# Mutating a nanobody against a DUF1651 protein

Target, a DUF1651 domain-containing protein from Prochlorococcus, possibly a single domain of it: MGGSSACEPEGWLIDPNKHWSLRFHRDQKSWRSDLFVFMDKGRAMPDGSPALLKSRRHLPKRDAVEIWNKLRADGWHRVEPQWGLGLDP

Starting binder, a 118-residue nanobody: QVQLQESGGGLVQAGGSLRLSCAASGSTISDIDMGWYRQAPGKEREFVAAIWDIGLTLYADSVKGRFTISRDNAKNTVYLQMNSLKPEDTAVYYCAVISPFTNDPAYWGQGTQVTVSS

Structure prediction before any mutation:
């Protein structure tokens, strides 16, 4: 249990009602002491159409960790990637 | 085009409380990310708090534990409960719609003055 995902939020959460997915991923342009995380809200389209991206938030790592933990406590759970990693708003 | 009207500002002694309201008209805000920002004289506007359509809230470090943002979708209104006010909280407070793909506000209200005396 020592992968990079254990030290900062990275990955995908889906709400308990399966309406939205959130992708947390590091901003690769951020400085080490000022690490930032993108939190993308979206929904995969079951018919194979492009995913619907609703919003992107740019958060300091500390805030992203707090949000990730709160979502997990509220019943959001990890899922496999819901859309392609190159999809940007 | 949504219009935002802030209210509830005023003069309060340090340690006191105020509740700001932001009534929206022209569009519903239930699926929109909303925020409060403030601007002290001679300074740039700064982030205070946000509430997202999924119910999450985020606060600036300077206000955590003292301020609470909330939303009443039936009244199309966002609130900022401000407790344990300090003189450094003195500013014009603005309600804003936050853009979906930036952290920047898309629309602003007119602002309401909060003055905290020592």
């Amino acid at each position: 249990m020592g992968g990079s995902s254990a030290c900062e939020p990275e990955g995908w959460l889906i709400d308990p009602n399966k309406h939205w997915s959130l992708r947390f991923h590091r901003d690769q342009k951020s400085w080490r002491s000022d690490l930032f995380v993108f939190m993308d809200k979206g929904r995969a389209m079951p018919d194979g159409s492009p995913a619907l991206l609703k919003s992107r938030r740019h958060l300091p790592k500390r805030d992203a960790v707090e949000i990730w933990n709160k979502l997990r406590a509220d019943g959001w759970h990890r899922v496999e990637p819901q859309w392609g990693l190159g999809l940007d708003p | 085009q949504v219009q935002l009207q802030e209210s509830g500002g005023g003069l309060v002694q340090a340690g006191g409380s105020l509740r700001l309201s932001c009534a929206a008209s022209g569009s519903t805000i239930s699926d929109i990310d909303m925020g409060w920002y403030r601007q002290a004289p001679g300074k740039e506007r700064e982030f205070v708090a946000a509430i997202w359509d999924i119910g999450l809230t985020l606060y600036a470090d300077s206000v955590k534990g003292r301020f609470t943002i909330s939303r009443d979708n039936a009244k199309n209104t966002v609130y900022l409960q401000m407790n344990s006010l300090k003189p450094e909280d003195t500013a014009v407070y603005y309600c804003a719609v936050i853009s979906p793909f930036t952290n920047d506000p898309a629309y602003w209200g007119q602002g309401t003055q909060v003055t905290v005396s020592s």

The site spanned the target's strand from Leu53 to Leu59, a helix carrying Asp63, Ile67, Lys70 and Leu71, and a neighboring patch around Leu22, Met39 and Lys41. The binder's CDR3 loop lay along the strand, CDR1 approached it from the side, and CDR2 reached across the patch and helix. Numbering runs sequentially along each chain, without an antibody scheme.

All structures and binding effects were computed, and none was measured. A script chose each step's mutations and applied them to the working design, the best binder up to that point.

## CDR3 and CDR1 along the strand

Step 1 changed asparagine 103 to glycine. The asparagine had hydrogen-bonded to the backbone of target His58. Predicted engagement of the target waned sharply, and the variant could not be placed with confidence. Glycine probably both removed that bond and loosened CDR3.

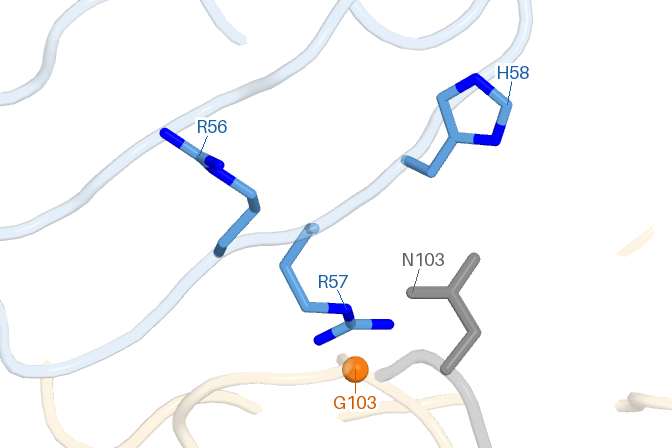
Asparagine 103 to glycine near target Arg56, Arg57 and His58, with the old side chain gray, the new residue orange and the target blue. In every panel, a dashed line is a polar contact in that particular model; a bond that most other predictions lack is treated as absent in the text.

Step 2 paired aspartate 33 to tyrosine with threonine 102 to tyrosine. Both had met target Arg57, Asp33 through packing and a salt bridge, Thr102 through a backbone hydrogen bond. I read the prediction as a large loss for binding. No reliable pose emerged. Lost charge pairing or crowding by the rings could have been responsible, and the starting design stayed in place.

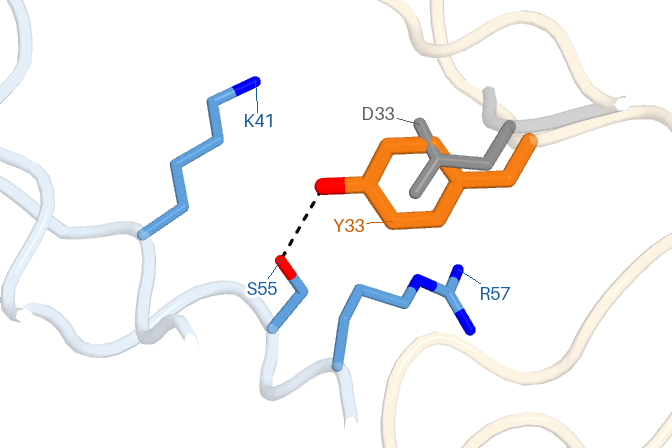
Aspartate 33 to tyrosine, with target Lys41, Ser55 and Arg57.

## The patch, the helix and the strand's edge

Step 3 combined isoleucine 54 to phenylalanine with isoleucine 98 to arginine. Ile54 had rested on target Leu22, while Ile98 only grazed Arg57. In this binder, the pair boosted predicted binding, and the variant became the working design.

Phe54 kept target Leu22 and also reached Lys41 and Trp76, suggesting that the ring filled the patch more completely. Arg98 lay against target Arg57 despite their like charges. Binder Leu58 gained target Ile67, while Trp52 lost Leu59 and Ile67, and Asp33 stopped packing on Arg57. This step alone could not divide the credit.

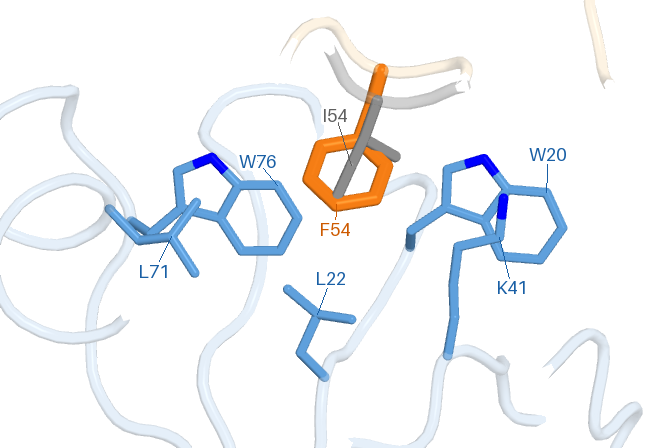
Isoleucine 54 to phenylalanine, with target Trp20, Leu22, Lys41, Leu71 and Trp76.

Step 4 changed aspartate 31 to leucine and leucine 58 to aspartate. Asp31 had only brushed target Lys54, whereas Leu58 lay against Asp63 and Ile67. The computed effect on binding was highly unfavorable, with no dependable pose. An acid beside target Asp63 may have been repelled, though neither mutation was tested alone.

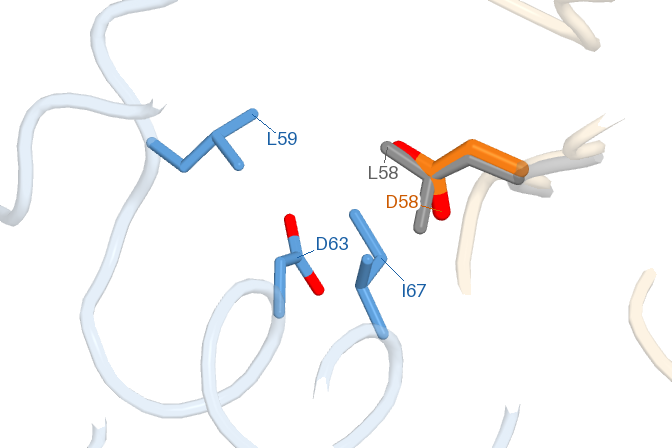
Leucine 58 to aspartate, overlaid on the earlier design's pose, with target Leu59, Asp63 and Ile67.

Step 5 changed aspartate 33 to asparagine and phenylalanine 101 to aspartate. Asp33 had formed a salt bridge with target Arg57, and Phe101 had covered the strand from Leu53 to Arg56. Modelled engagement fell steeply, and the binder's position became uncertain. Losing the charge, the nonpolar ring or both could have explained it.

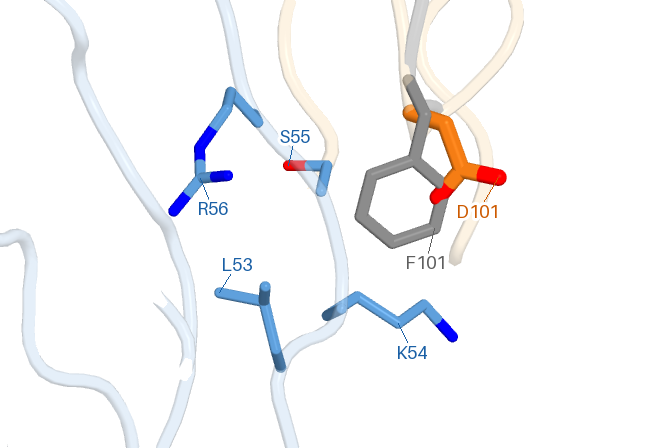
Phenylalanine 101 to aspartate, overlaid on the earlier design's pose, with target Leu53 through Arg56.

## CDR2 between strand and helix

Step 6 changed tryptophan 52 to leucine. The tryptophan had leaned on target Met39 and Arg57. As I saw it, the prediction was a gain for binding, and this variant became the working design.

Leu52 retained only target Arg57, but its neighbors found new partners: Asp53 formed a salt bridge with Arg57, Phe54 reached Trp20, and Leu56 met Lys70. Binder Arg98 lost its like-charge contact with target Arg57, and Leu58 left Ile67. Trading the bulky ring for a medium-sized nonpolar side chain apparently let CDR2 settle better.

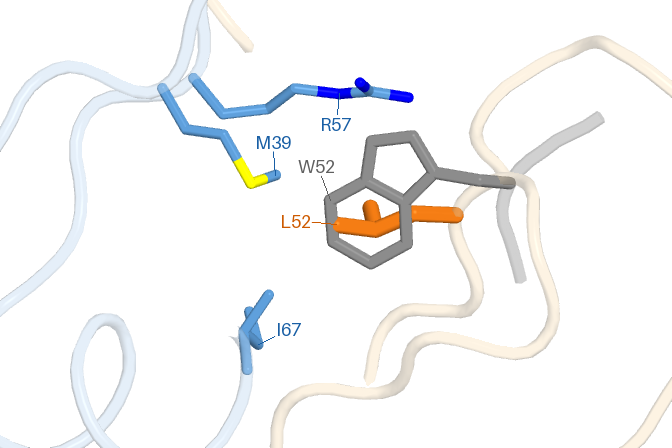
Tryptophan 52 to leucine, with target Met39, Arg57 and Ile67.

Step 7 joined leucine 52 to threonine with leucine 56 to isoleucine. Leu52 had touched target Arg57, and Leu56 had covered Ile67, Lys70 and Leu71. Together, the mutations greatly reduced predicted binding. Ile56 kept the helix contacts, but Thr52 scarcely reached Arg57. Binder Phe54 exchanged target Trp20 for Met39, and Asn103 lost a hydrogen bond to the Arg56 backbone. Either beta-branched residue might have shifted the fit.

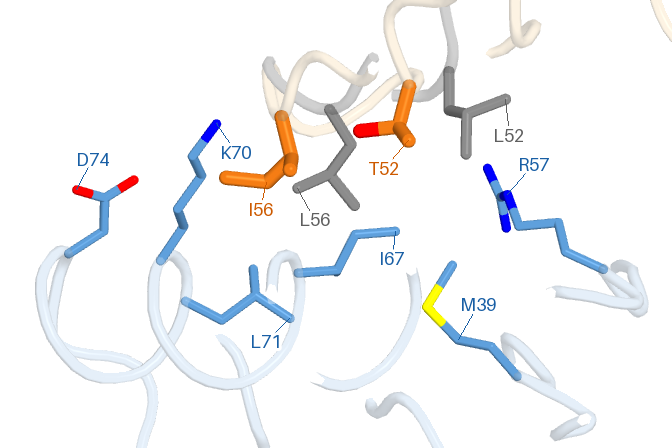
Leucine 56 to isoleucine and leucine 52 to threonine, with target Met39, Arg57, Ile67, Lys70 and Leu71.

Step 8 changed leucine 56 to tyrosine, at the same contact with target Ile67, Lys70 and Leu71. For binding, this was predicted to be strongly unfavorable. Tyr56 hydrogen-bonded to target Glu66 but left Leu71. Binder Phe54 moved off Trp20, Lys41 and Trp76 and onto Met39, Ile67 and Leu71. The new bond apparently did not compensate for displacing that neighboring ring.

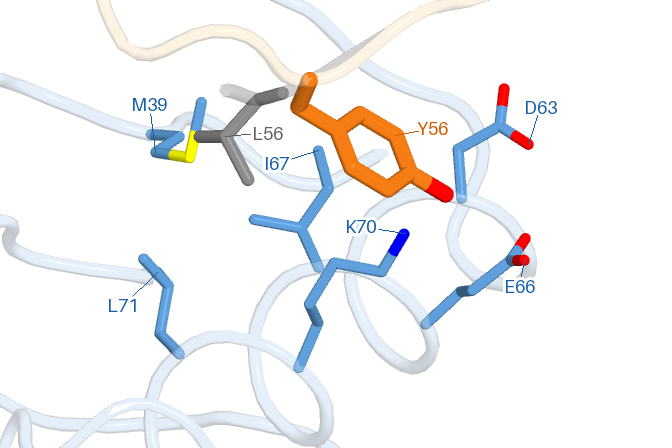
Leucine 56 to tyrosine, with target Glu66, Ile67, Lys70 and Leu71.

## The tip of CDR3

Step 9 changed phenylalanine 101 to tyrosine. The phenylalanine had lain over target Leu53, Lys54 and Ser55. Engagement was computed to weaken greatly. Tyr101 touched Arg56 instead. Binder Leu58 slid from target Leu59 to Ile67, and the salt bridges from binder Asp53 to Arg57 and binder Lys64 to Asp63 disappeared. The added hydroxyl perhaps fitted the ring's original seat poorly and shifted the whole binder.

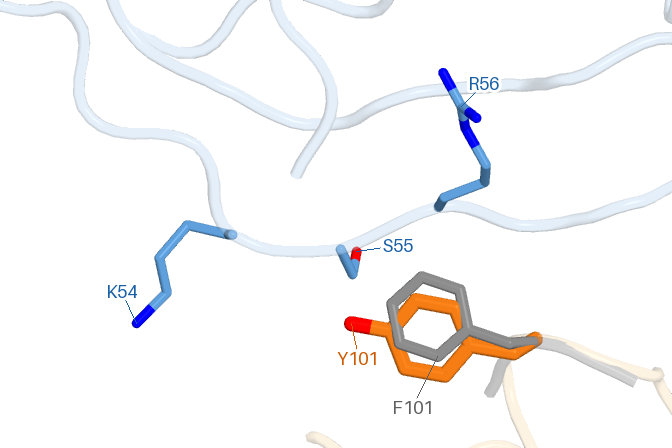
Phenylalanine 101 to tyrosine, with the old binder overlaid on the new pose, beside target Lys54, Ser55 and Arg56.

Step 10 changed proline 100 to tyrosine. The proline had rested on target Ser55 and shared a backbone hydrogen bond with Arg56. I took the modelled result as a loss for binding. Tyr100 kept Ser55 but lost the bond, so proline's rigidity may have helped align the loop.

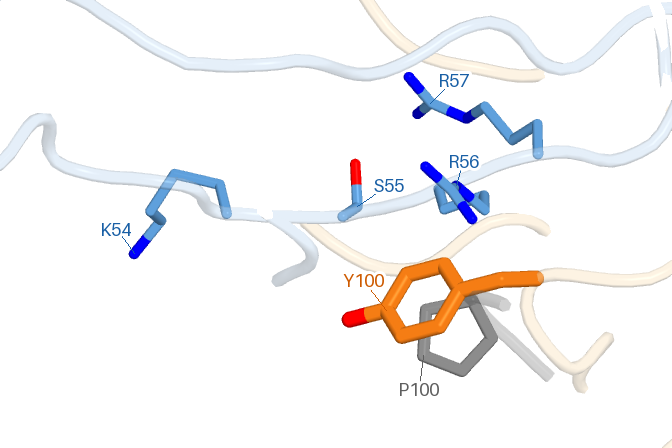
Proline 100 to tyrosine, with the old binder overlaid on the new pose, beside target Lys54 through Arg57.

## CDR2 and its flanks

Step 11 changed phenylalanine 54 back to isoleucine. The ring had sat among target Trp20, Leu22, Lys41 and Trp76. In this binder, the reversal cut predicted binding severely and left no trustworthy pose. Isoleucine was probably too small to span the patch. Since Arg98 was still present, this supported Phe54 as a contributor to the gain in step 3.

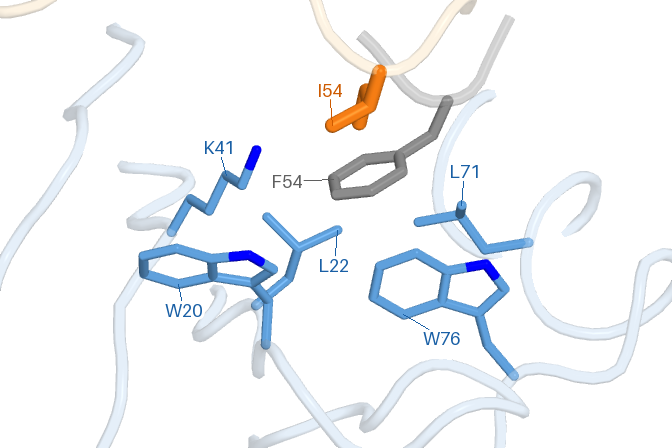
Phenylalanine 54 to isoleucine, with target Trp20, Leu22, Lys41 and Trp76.

Step 12 changed leucine 58 to phenylalanine, where the leucine had touched target Leu59 and Asp63. The predicted effect was very unfavorable. Phe58 kept both partners and added Arg57, but binder Leu56 lost target Lys70, and Asn103 lost its bond to the Arg56 backbone. The extra bulk may have pried nearby contacts apart.

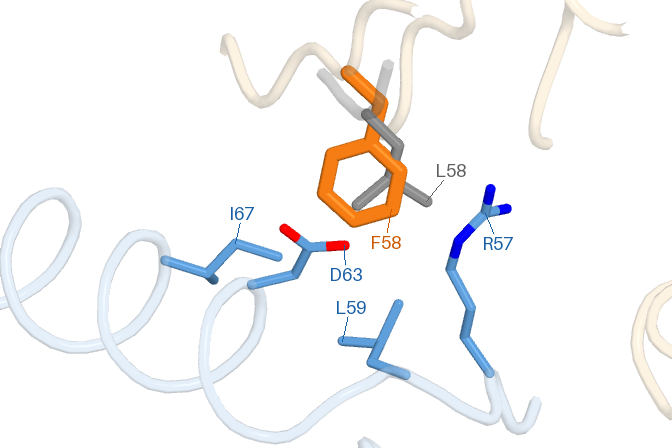
Leucine 58 to phenylalanine, with target Arg57, Leu59, Asp63 and Ile67.

Step 13 changed phenylalanine 54 to valine, again amid target Trp20, Leu22, Lys41 and Trp76. Predicted engagement dropped heavily, and no clear placement was found. Like isoleucine, valine offered a nonpolar surface but presumably lacked the ring's reach.

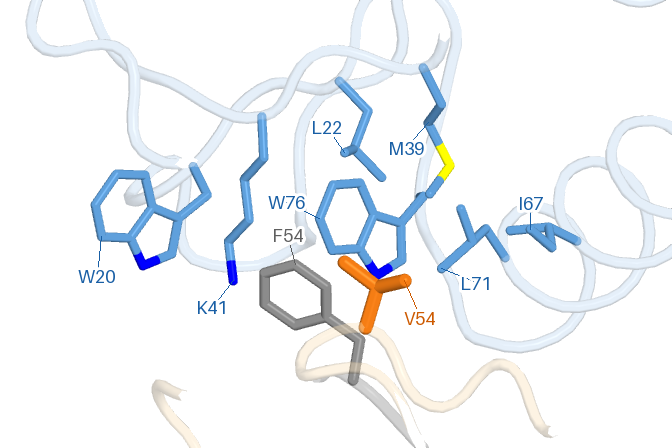
Phenylalanine 54 to valine, with target Trp20, Leu22, Lys41 and Trp76.

Step 14 changed glycine 55 to tyrosine. The glycine had made only glancing contact with target Lys70. To my eye, the computed result was a major loss for binding. The pose was unresolved, and contacts did not explain why. The CDR2 turn may have needed backbone angles that glycine adopts most easily.

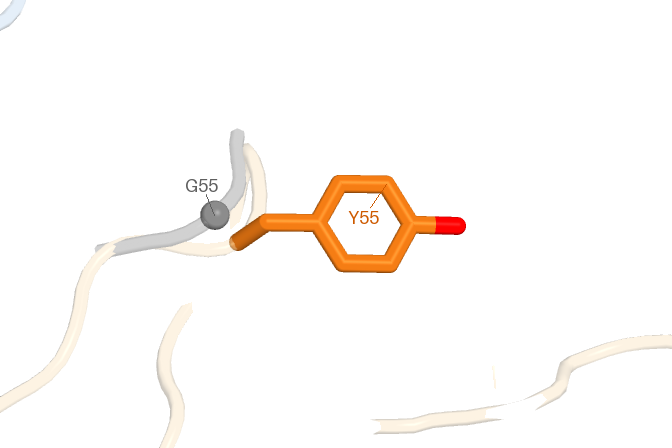
Glycine 55 to tyrosine, with no target residue near enough to be drawn.

Step 15 changed leucine 52 to proline, at the contact with target Arg57. This reduced modelled binding drastically and gave no credible pose. Proline lacks leucine's reach and restricts the backbone, so it may have distorted the start of CDR2.

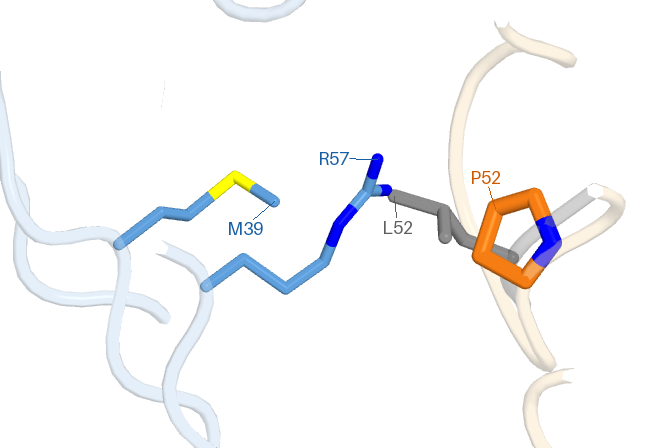
Leucine 52 to proline, with target Met39 and Arg57.

## Across the three loops

Step 16 combined leucine 56 to phenylalanine with proline 100 to arginine. Leu56 had covered target Ile67, Lys70 and Leu71, while Pro100 touched Ser55 and bonded to the Arg56 backbone. The pair was predicted to be unfavorable for binding.

Phe56 kept the helix contacts. Arg100 preserved the backbone bond but left target Ser55 and brought a positive charge near Lys54. Binder Phe101 gained target Pro89, while Phe54 lost Leu22. Repulsion or crowding within CDR2 could each have contributed.

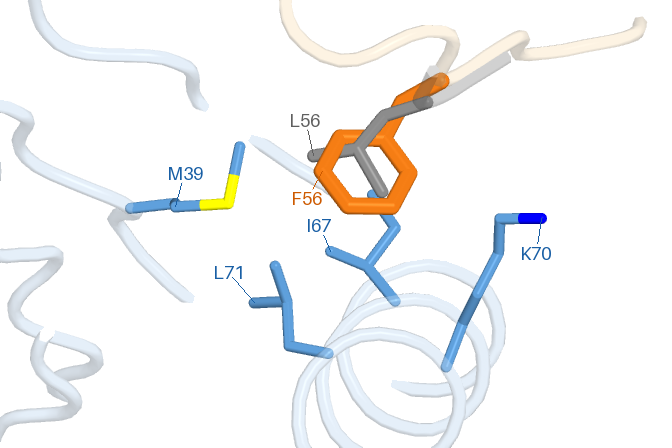
Leucine 56 to phenylalanine, with target Met39, Ile67, Lys70 and Leu71.

Step 17 changed aspartate 53 to glutamate. The aspartate had formed salt bridges with target Lys41 and Arg57. Expected engagement of the target declined greatly. Glu53 kept both bridges and packed against Lys41, and binder Phe101 gained Arg56. However, binder Leu58 moved from Leu59 to Ile67, Pro100 left Ser55, and Lys64 lost its bridge to Asp63. The longer acid probably held its partners at the cost of the fit elsewhere.

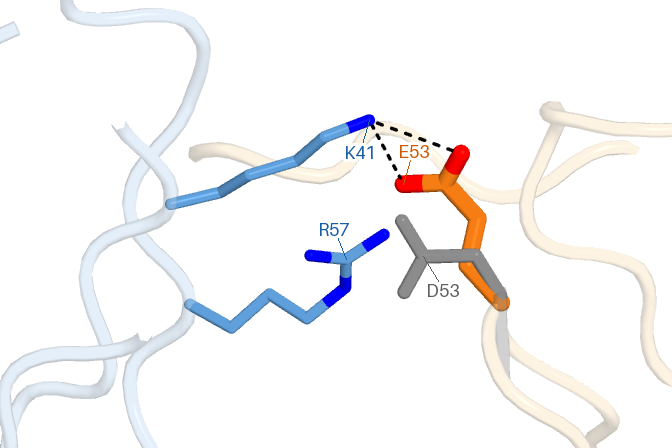
Aspartate 53 to glutamate, with target Lys41 and Arg57.

Step 18 paired isoleucine 32 to tyrosine with asparagine 103 to glycine. Ile32 had no persistent target contact, while Asn103 hydrogen-bonded to the backbone of Arg56 and His58. I read the prediction as a large loss for binding, with no well-defined pose. This echoed the glycine's effect in step 1 and left the tyrosine's contribution unknown.

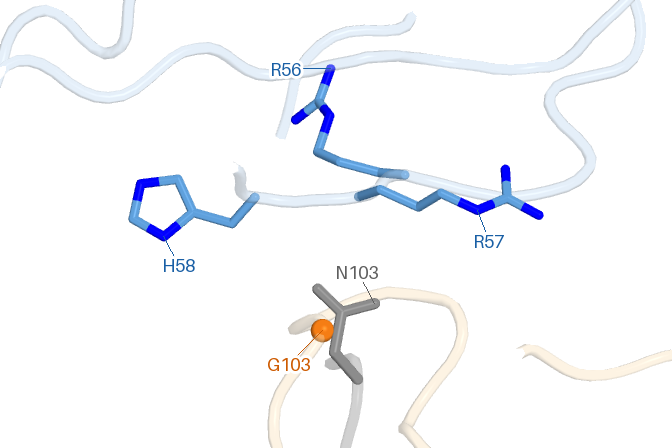
Asparagine 103 to glycine, with target Arg56, Arg57 and His58.

## The whole interface

The best design was the one from step 6, carrying tryptophan 52 to leucine, isoleucine 54 to phenylalanine and isoleucine 98 to arginine. Its predicted binding was far better than the starting binder's, though the modelled interface was only moderately confident.

Final sequence: QVQLQESGGGLVQAGGSLRLSCAASGSTISDIDMGWYRQAPGKEREFVAAILDFGLTLYADSVKGRFTISRDNAKNTVYLQMNSLKPEDTAVYYCAVRSPFTNDPAYWGQGTQVTVSS

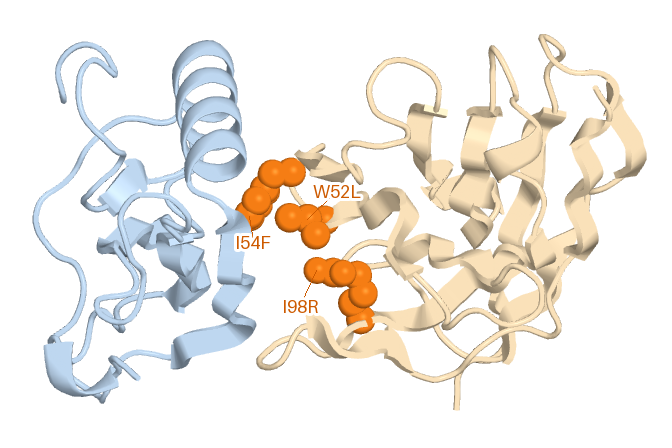
The final complex, with the target pale blue, the binder pale orange and side chains that differ from the start as orange spheres.

In CDR2, the predictions favored an aromatic ring at binder position 54, spanning target Trp20, Leu22, Lys41 and Trp76. Around it they favored leucines: at 52 against target Arg57, at 56 on Ile67, Lys70 and Leu71, and at 58 beside Leu59 and Asp63. Glycine suited the turn at 55, and a short acid at 53 paired with target Lys41 and Arg57.

Along the target's strand, they favored binder Pro100 for backbone pairing, an unsubstituted phenyl ring at 101, and Asn103 for hydrogen bonds to the backbone. Binder Asp33 supplied another salt bridge to Arg57, although it was never mutated alone. Arg98 was carried along without evidence of a benefit of its own.

The predictions argued against smaller aliphatic residues at binder position 54, rings at 52, 55, 56 or 58, proline at 52 and glycine at 103. Even glutamate at 53 or tyrosine at 101 was costly in the models, and a new local contact was a poor trade when it unseated other parts of the interface.